A binder for the HTH gntR-type domain-containing protein of Streptomyces hundungensis faces a chemically mixed surface. Small nonpolar side chains lie among arginines, acidic residues and open loop backbone, and any polar group that a binder strips of water needs a new partner. The binder here is a nanobody, mutated in steps, with each variant compared against the reference, the best design so far. All structures are predictions, and every statement about binding is inferred from them without measurement.

Target sequence: MTPVTKRVRQRIVRGVWPAGTRLFLAPTARDLGLPMRDVKEAFIVLSREGLLTPARSSDAFRSWVVAVRDRAPAP

Starting nanobody: QVQLVESGGALVQPGGSLRLSCAASGFTSGLGVVRWYRQAPGKEREWVAGMIVRINFISYEDSVKGRFTISRDDARNTVYLQMNSLKPEDTAVYYCNVARGRNYWGQGTQVTVSS

Modelled complex:
Amino acid sequence: MTPVTKRVRQRIVRGVWPAGTRLFLAPTARDLGLPMRDVKEAFIVLSREGLLTPARSSDAFRSWVVAVRDRAPAP
Amino acid sequence: QVQLVESGGALVQPGGSLRLSCAASGFTSGLGVVRWYRQAPGKEREWVAGMIVRINFISYEDSVKGRFTISRDDARNTVYLQMNSLKPEDTAVYYCNVARGRNYWGQGTQVTVSS
């Protein structure tokens, strides 16, 4: 669908970002050379698909973790 | 006790085809991310193809795109790599990799493409 979402999926499928990797929005957007808004939209899509998990952080340190498959939900 | 076992490697002439299998056992749910790597003598291991199983997202290394196809059989918990139009540069040991919390590797299967 979007080229940005595809690029992020490719990083995951190729193992460039292994499970457990923490991705911060601003540094990731800079590294990819893409607008932060597009990267955030991609992270939201991938979070709904279960490939990323939003981390609890302040707005200044927005982060997502590449999915850890065996992590149990909180009670 | 997670286990991955590759099979299907053989000697084949250029232009031929092979199908590799990766039988996965010990996984209580889906496979997560499945990948095929290869390593030719004297070279570093390289990624060939991969699949994010839950969403059926598939990607290939440029040099194999259009010739190789990754697929799966959910009932058998097995991943396949169909290799068509094989070339001598495809000669390598092929490895299955599963990323599901951790990385799991098989033992490898030898593919040789020679006249």

Residues are numbered sequentially along each chain, without an antibody numbering scheme. The starting nanobody cannot be placed on the target with confidence.

## Step 1: position 35

Variant Arg35→Met, scored against the target: a predicted loss in affinity. The mutation replaces a charged hydrogen-bond donor in CDR1 with a flexible nonpolar chain. Neither version has a reliable pose, so the comparison is uncertain and no contact explains it. Arg35 stays.

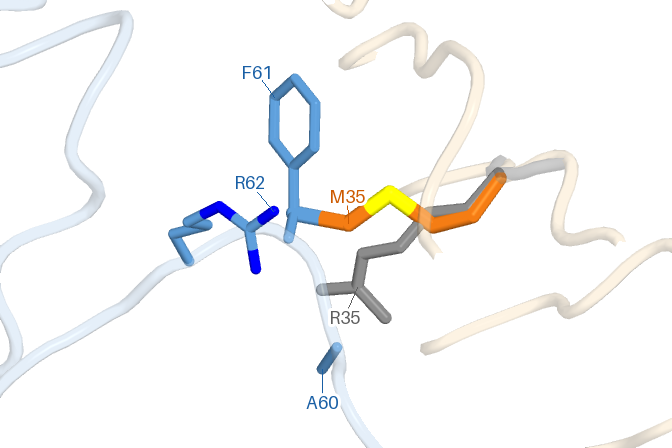
Arg35→Met near target Ala60, Phe61 and Arg62, with the old binder laid onto the new pose; in close-ups the old side chain is gray, the new one orange and the target's residues blue. Dashes in these pictures mark polar contacts in a single prediction; the text counts only contacts that most of the models share.

## Step 2: positions 33, 57 and 101

The combination of Val33→Ile, Phe57→Tyr and Gly101→Asn, compared with the reference, is predicted to enhance affinity greatly. A well-defined pose now appears. Ile33 in CDR1 packs against target Ile12, Val13 and Val68, a nonpolar cluster suited to a branched hydrocarbon. Tyr57 in CDR2 lies against target Arg9 and Val13 and hydrogen-bonds to Gln10. Asn101 in CDR3 only brushes target Ala19, Gly20, Ala67 and Val68. The gain cannot be assigned to any one mutation, and all three enter the reference.

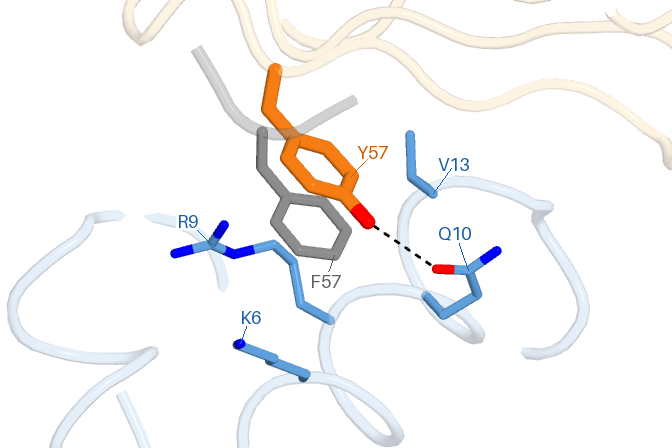
Phe57→Tyr with target Lys6, Arg9, Gln10 and Val13.

## Step 3: position 59

Predicted consequence of Ser59→Leu: strengthened binding. Serine at this CDR2 position hardly reaches target Gln10 and Val13, whereas leucine packs against both. The larger nonpolar side chain probably covers more of the target helix, outweighing the loss of packing between binder Arg35 and target Arg14. Leu59 is carried forward.

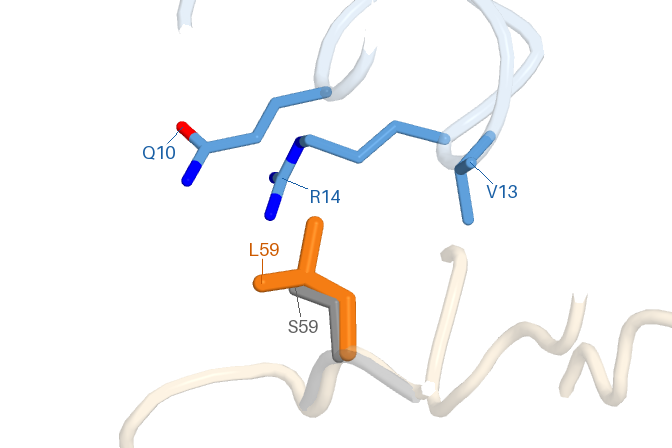
Ser59→Leu with target Gln10, Val13 and Arg14.

## Step 4: position 50

Variant Gly50→Arg, scored against the target: a large predicted loss in affinity. Binder Gly50, in CDR2, grazes target Val13, and with arginine in its place there is no longer a reliable pose. A long, charged side chain probably finds neither room nor a partner over this valine, which is flanked by the target's own arginines. Glycine stays.

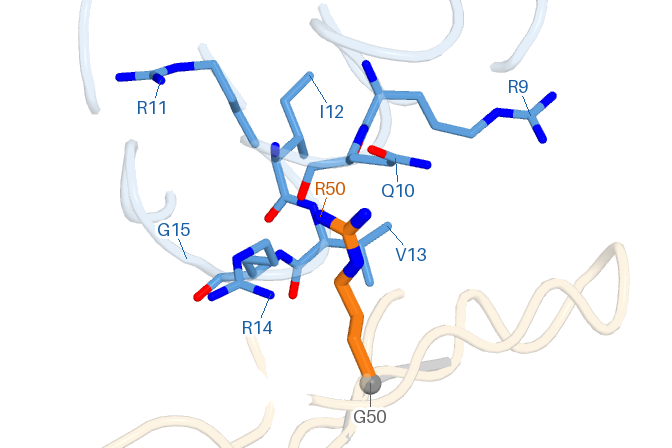
Gly50→Arg, with the variant laid onto the earlier design's pose beside target residues Arg9 through Gly15.

## Step 5: positions 54, 99 and 100

The set Arg54→Asp, Ala99→Trp and Arg100→His is predicted to reduce affinity sharply relative to the reference. The pose becomes unreliable. In the reference, Arg54 of CDR2 hydrogen-bonds to the backbone of target Glu49 and Asp70 and packs against Asp70 and Arg71. In CDR3, Ala99 lightly touches target Ala19 and Val68, while Arg100 pairs backbone to backbone with Val68 and forms a salt bridge with Asp70.

The mutations remove positive charge near acidic target residues, add a carboxylate there and put a large ring in place of a methyl group. Any of these could be responsible, and none is kept.

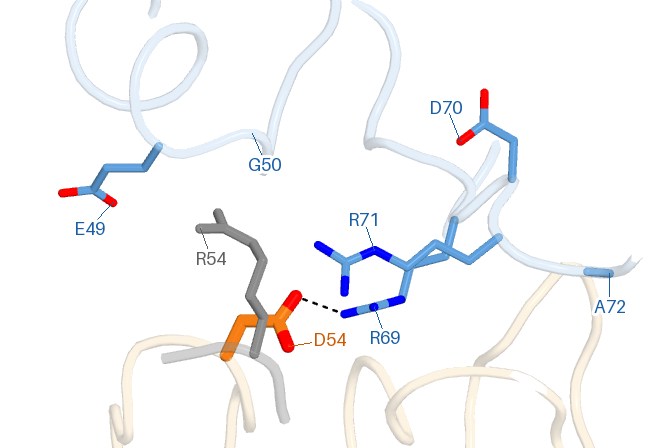
Arg54→Asp with target Glu49, Gly50, Asp70 and Arg71.

## Step 6: positions 50, 59 and 103

Predicted consequence of Gly50→Lys, Leu59→Gly and Asn103→Asp: greatly weakened binding. Again the model cannot settle on a pose. Lysine puts a long cation over target Val13, as arginine did in step 4, and glycine gives up the leucine's packing against Gln10 and Val13. Aspartate replaces the CDR3 asparagine that hydrogen-bonds to the backbone of target Ala19. Earlier steps make the first two changes plausible causes, but the effect of Asp103 cannot be separated out. The reference stands.

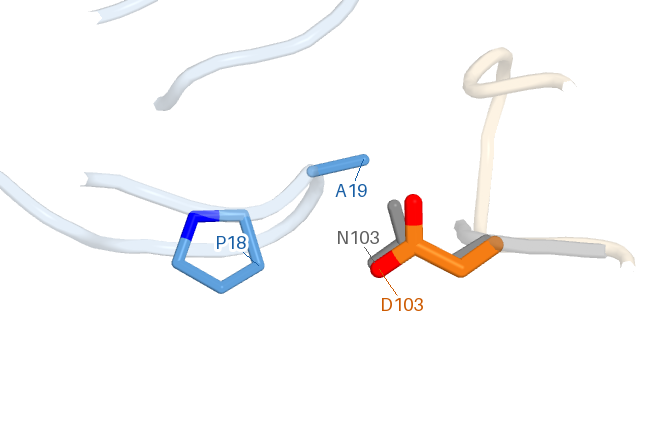
Asn103→Asp, with the variant laid onto the earlier design's pose beside target Pro18 and Ala19.

## Step 7: positions 30, 33 and 57

The variant with Gly30→Arg, Ile33→Val and Tyr57→Glu, scored against the target: a large predicted loss in affinity. In CDR1, Gly30's backbone hydrogen bond to target Asp70 gives way to a glancing contact from arginine, though binder Ser29 now packs against that aspartate. Val33, one carbon shorter than isoleucine, holds target Val68 but loses Ile12. Glu57 forms a salt bridge with target Arg9 in place of the ring's packing against Arg9 and Val13. An exposed ion pair apparently does not repay these combined losses, and the mutations are dropped.

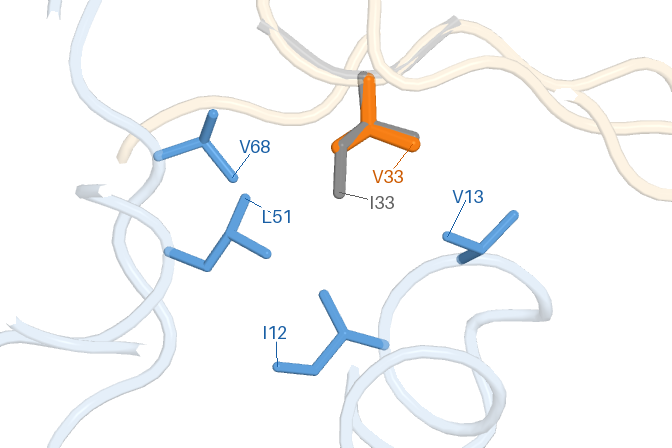
Ile33→Val with target Ile12, Val13, Leu51 and Val68.

## Step 8: position 101

Asn101→Met, compared with the reference, is predicted to preserve affinity. The asparagine skims target Ala19, Gly20 and Ala67, while methionine packs against Ala67. A polar amide and a nonpolar chain serve about equally, which suggests that this position contributes little through its side chain. Asn101 stays.

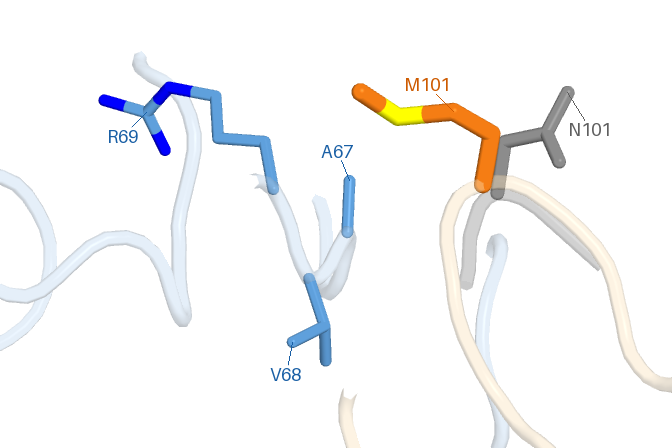
Asn101→Met with target Ala67, Val68 and Arg69.

## Step 9: position 57

Predicted consequence of Tyr57→Glu alone: weakened binding. The ring's packing against target Arg9 and Val13 shrinks to a faint contact with Arg9, without the salt bridge seen in step 7. Binder Arg35 also loses its packing against target Gly15. A broad aromatic face probably suits this spot better than an opposite charge, because it can cover both the arginine and the valine. The loss is smaller than in step 7, hinting that the CDR1 mutations added to the damage there. Tyr57 stays.

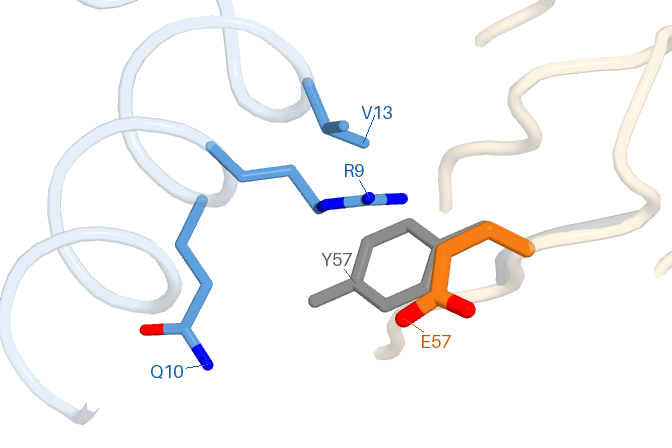
Tyr57→Glu with target Arg9, Gln10 and Val13.

## Step 10: position 103

Variant Asn103→Glu, scored against the target: a predicted gain in affinity. Glutamate retains the hydrogen bond to the backbone of target Ala19 and adds packing against Pro18 and Ala19. Its extra methylene probably lets it lie along this loop, and with no salt bridge in the model, reach is a likelier explanation than charge. Framework residue Trp47 also gains a hydrogen bond to the backbone of target Val13. Glu103 joins the reference.

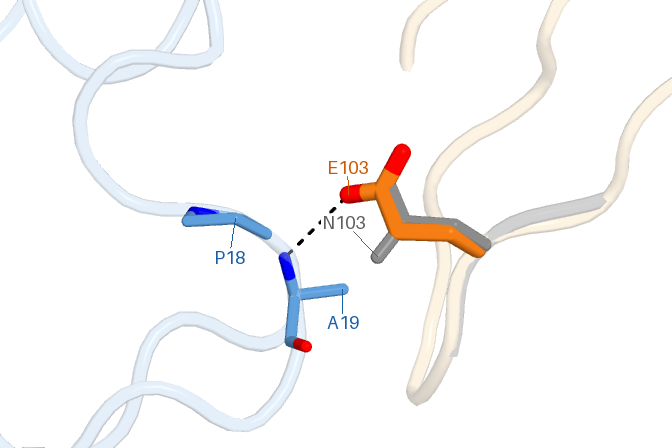
Asn103→Glu with target Pro18 and Ala19.

## Step 11: positions 32, 102 and 103

Together, Gly32→Val, Arg102→Ala and Glu103→Tyr are predicted to reduce affinity greatly relative to the reference. No dependable pose remains. Gly32 in CDR1 and Arg102 in CDR3 make only marginal contacts, with target Val68 and Ala19 respectively, while Glu103 packs and hydrogen-bonds at the Pro18–Ala19 loop. Valine may crowd the interface or restrict CDR1, and tyrosine may fit the target loop poorly, but the causes cannot be told apart. All three are discarded.

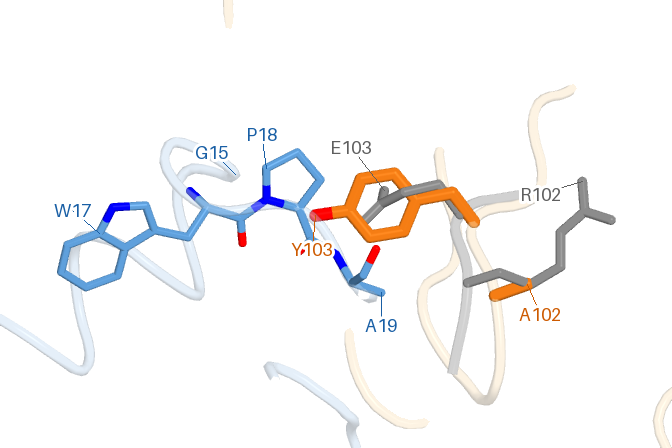
Glu103→Tyr and Arg102→Ala, with the variant laid onto the earlier design's pose beside target Gly15, Trp17, Pro18 and Ala19.

## Step 12: position 50

Predicted consequence of Gly50→Ala: preserved binding. The added methyl turns a light touch on target Val13 into packing, and the surrounding contacts shift. Binder Arg35 gains packing against target Arg14, and binder Tyr37 a hydrogen bond to its backbone. Meanwhile Ile33 loses target Ile12, Ile52 loses target Arg9, and Trp47 loses its hydrogen bond to Val13. These changes appear to cancel. The position seems to have room for a methyl, though not for the long cations of steps 4 and 6. Gly50 stays.

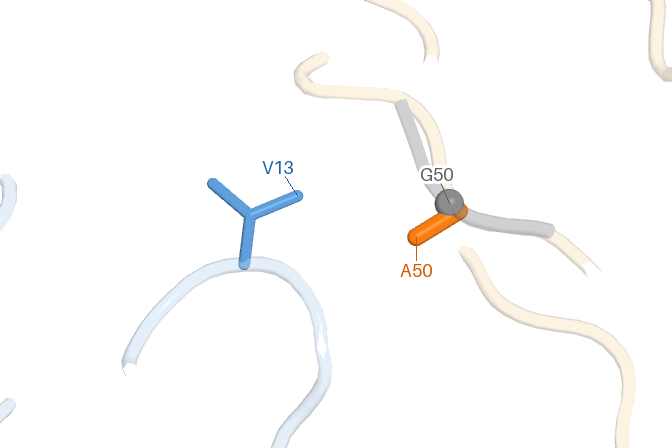
Gly50→Ala with target Val13.

## Step 13: position 57

Variant Tyr57→Phe, scored against the target: no appreciable change in predicted affinity. Phenylalanine packs against target Arg9 and Val13 just as tyrosine does, although binder Trp47 loses its hydrogen bond. Read alongside the glutamate variants, this suggests that the ring matters and the hydroxyl is dispensable. It also makes the hydroxyl a less likely source of the gain in step 2. The reference keeps tyrosine.

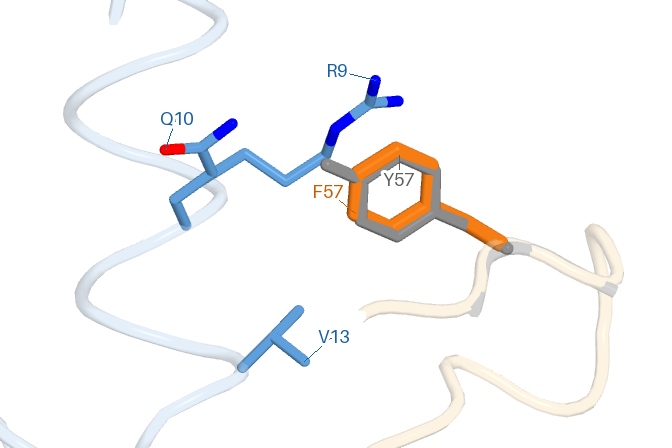
Tyr57→Phe with target Arg9, Gln10 and Val13.

## Step 14: position 52

Ile52→Val, compared with the reference, is predicted to leave affinity about the same. Isoleucine at this CDR2 position packs against target Arg9, Val13 and Leu51, and the shorter valine retains only Leu51. Binder Trp47 again loses its hydrogen bond. The contacts alone do not explain why these losses cost so little, though other binder residues still cover Arg9 and Val13. Ile52 stays.

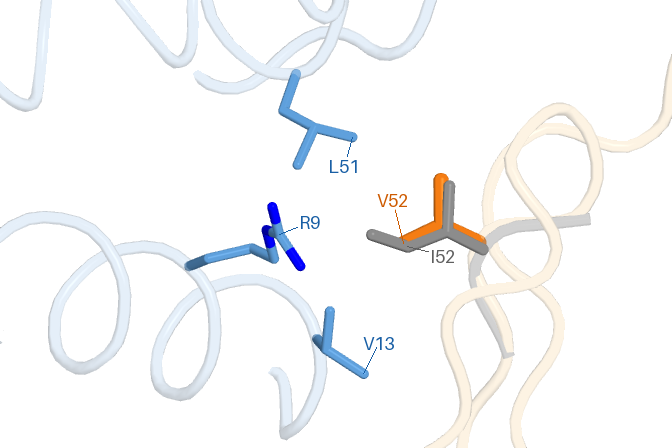
Ile52→Val with target Arg9, Val13 and Leu51.

## Step 15: positions 30, 59 and 100

Predicted consequence of Gly30→Ser, Leu59→Tyr and Arg100→Gly: weakened binding. Ser30 hydrogen-bonds to target Asp70, which glycine only grazes in the current reference. Tyr59 packs against target Gln10 and Arg14, as leucine does, and adds a hydrogen bond to Gln10, but it leaves Val13. Gly100 keeps the backbone pairing with target Val68 and loses the salt bridge to Asp70. Elsewhere, binder Tyr37 gains a hydrogen bond to the backbone of target Arg14, and Trp47 loses its own to Val13.

The new hydrogen bonds apparently fail to make up for the lost packing and salt bridge, though the individual shares are unknown. The reference is unchanged.

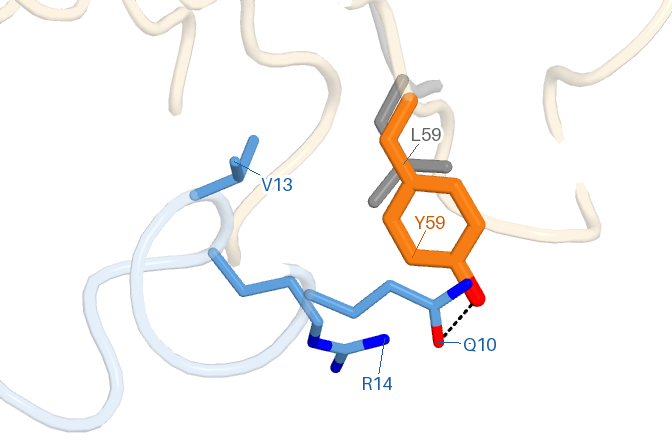
Leu59→Tyr with target Gln10, Val13 and Arg14.

## Step 16: positions 99, 100 and 103

The variant with Ala99→Val, Arg100→Met and Glu103→Tyr, scored against the target: a large predicted loss in affinity. It has no reliable pose. Valine adds bulk where alanine just meets target Ala19 and Val68, methionine cannot form the salt bridge with Asp70, and tyrosine replaces the glutamate fitted against Pro18 and Ala19. Because the pose survives without that salt bridge in step 15, losing the charge is probably not the whole cause. None of these mutations is adopted.

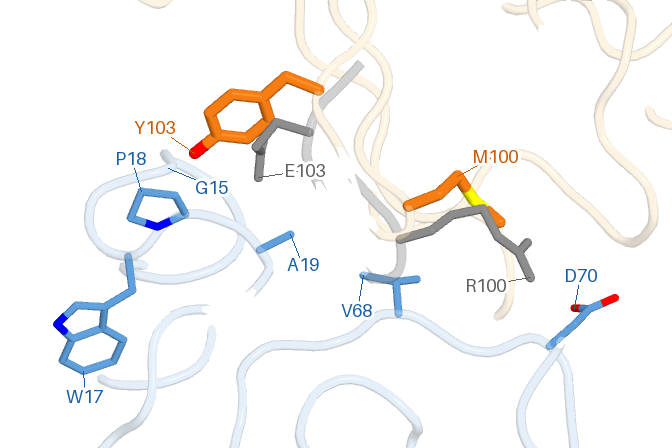
Arg100→Met and Glu103→Tyr with target Gly15, Trp17, Pro18, Ala19, Val68 and Asp70.

## The resulting design

The best design overall is the reference set in step 10, carrying Val33→Ile, Phe57→Tyr, Ser59→Leu, Gly101→Asn and Asn103→Glu. It is predicted to bind far better than the starting nanobody, and its interface is modelled with confidence.

Final nanobody: QVQLVESGGALVQPGGSLRLSCAASGFTSGLGIVRWYRQAPGKEREWVAGMIVRINYILYEDSVKGRFTISRDDARNTVYLQMNSLKPEDTAVYYCNVARNREYWGQGTQVTVSS

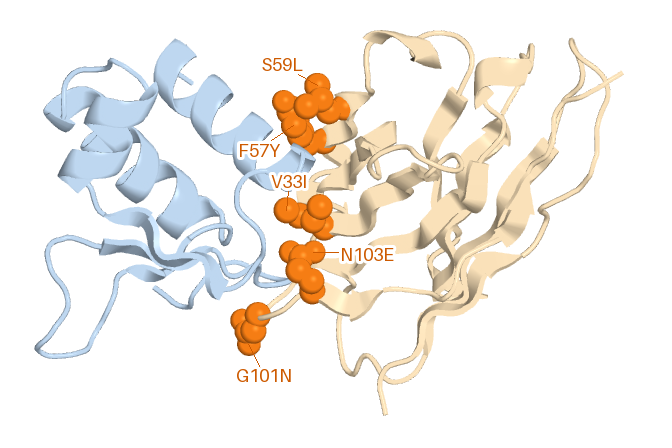
The whole final complex, with the target in pale blue, the binder in pale orange and the side chains that differ from the start as orange spheres.

## What this target wants

The predictions favor nonpolar coverage of the target helix around Val13. Binder Ile33 bridges target Ile12, Val13 and Val68, an aromatic ring at 57 covers Arg9 and Val13, and Leu59 spans Gln10, Val13 and Arg14. Position 52 reaches target Leu51 with either isoleucine or valine. Binder Arg35 and Trp47 hydrogen-bond to the backbone of this helix, although the Trp47 bond appears expendable.

Around that patch, the predictions favor polar side chains that reach target backbone or acidic groups. Binder Glu103 lies along Pro18 and Ala19 and bonds to the Ala19 backbone, Arg54 bonds to the Glu49 backbone, and Ser29 to Asp70. Arg100 pairs with the Val68 backbone and forms a salt bridge with Asp70. Of these, only Glu103 is supported by a single mutation. Position 101 accepts asparagine or methionine.

The predictions favor keeping binder position 50 as glycine or alanine, and they disfavor a long cation there or glutamate in place of the ring at 57. Larger residues at 32 and 99, tyrosine at 103 and the removal of Arg54 or Arg100 also call for caution, though they appear only in combinations with weaker predicted binding.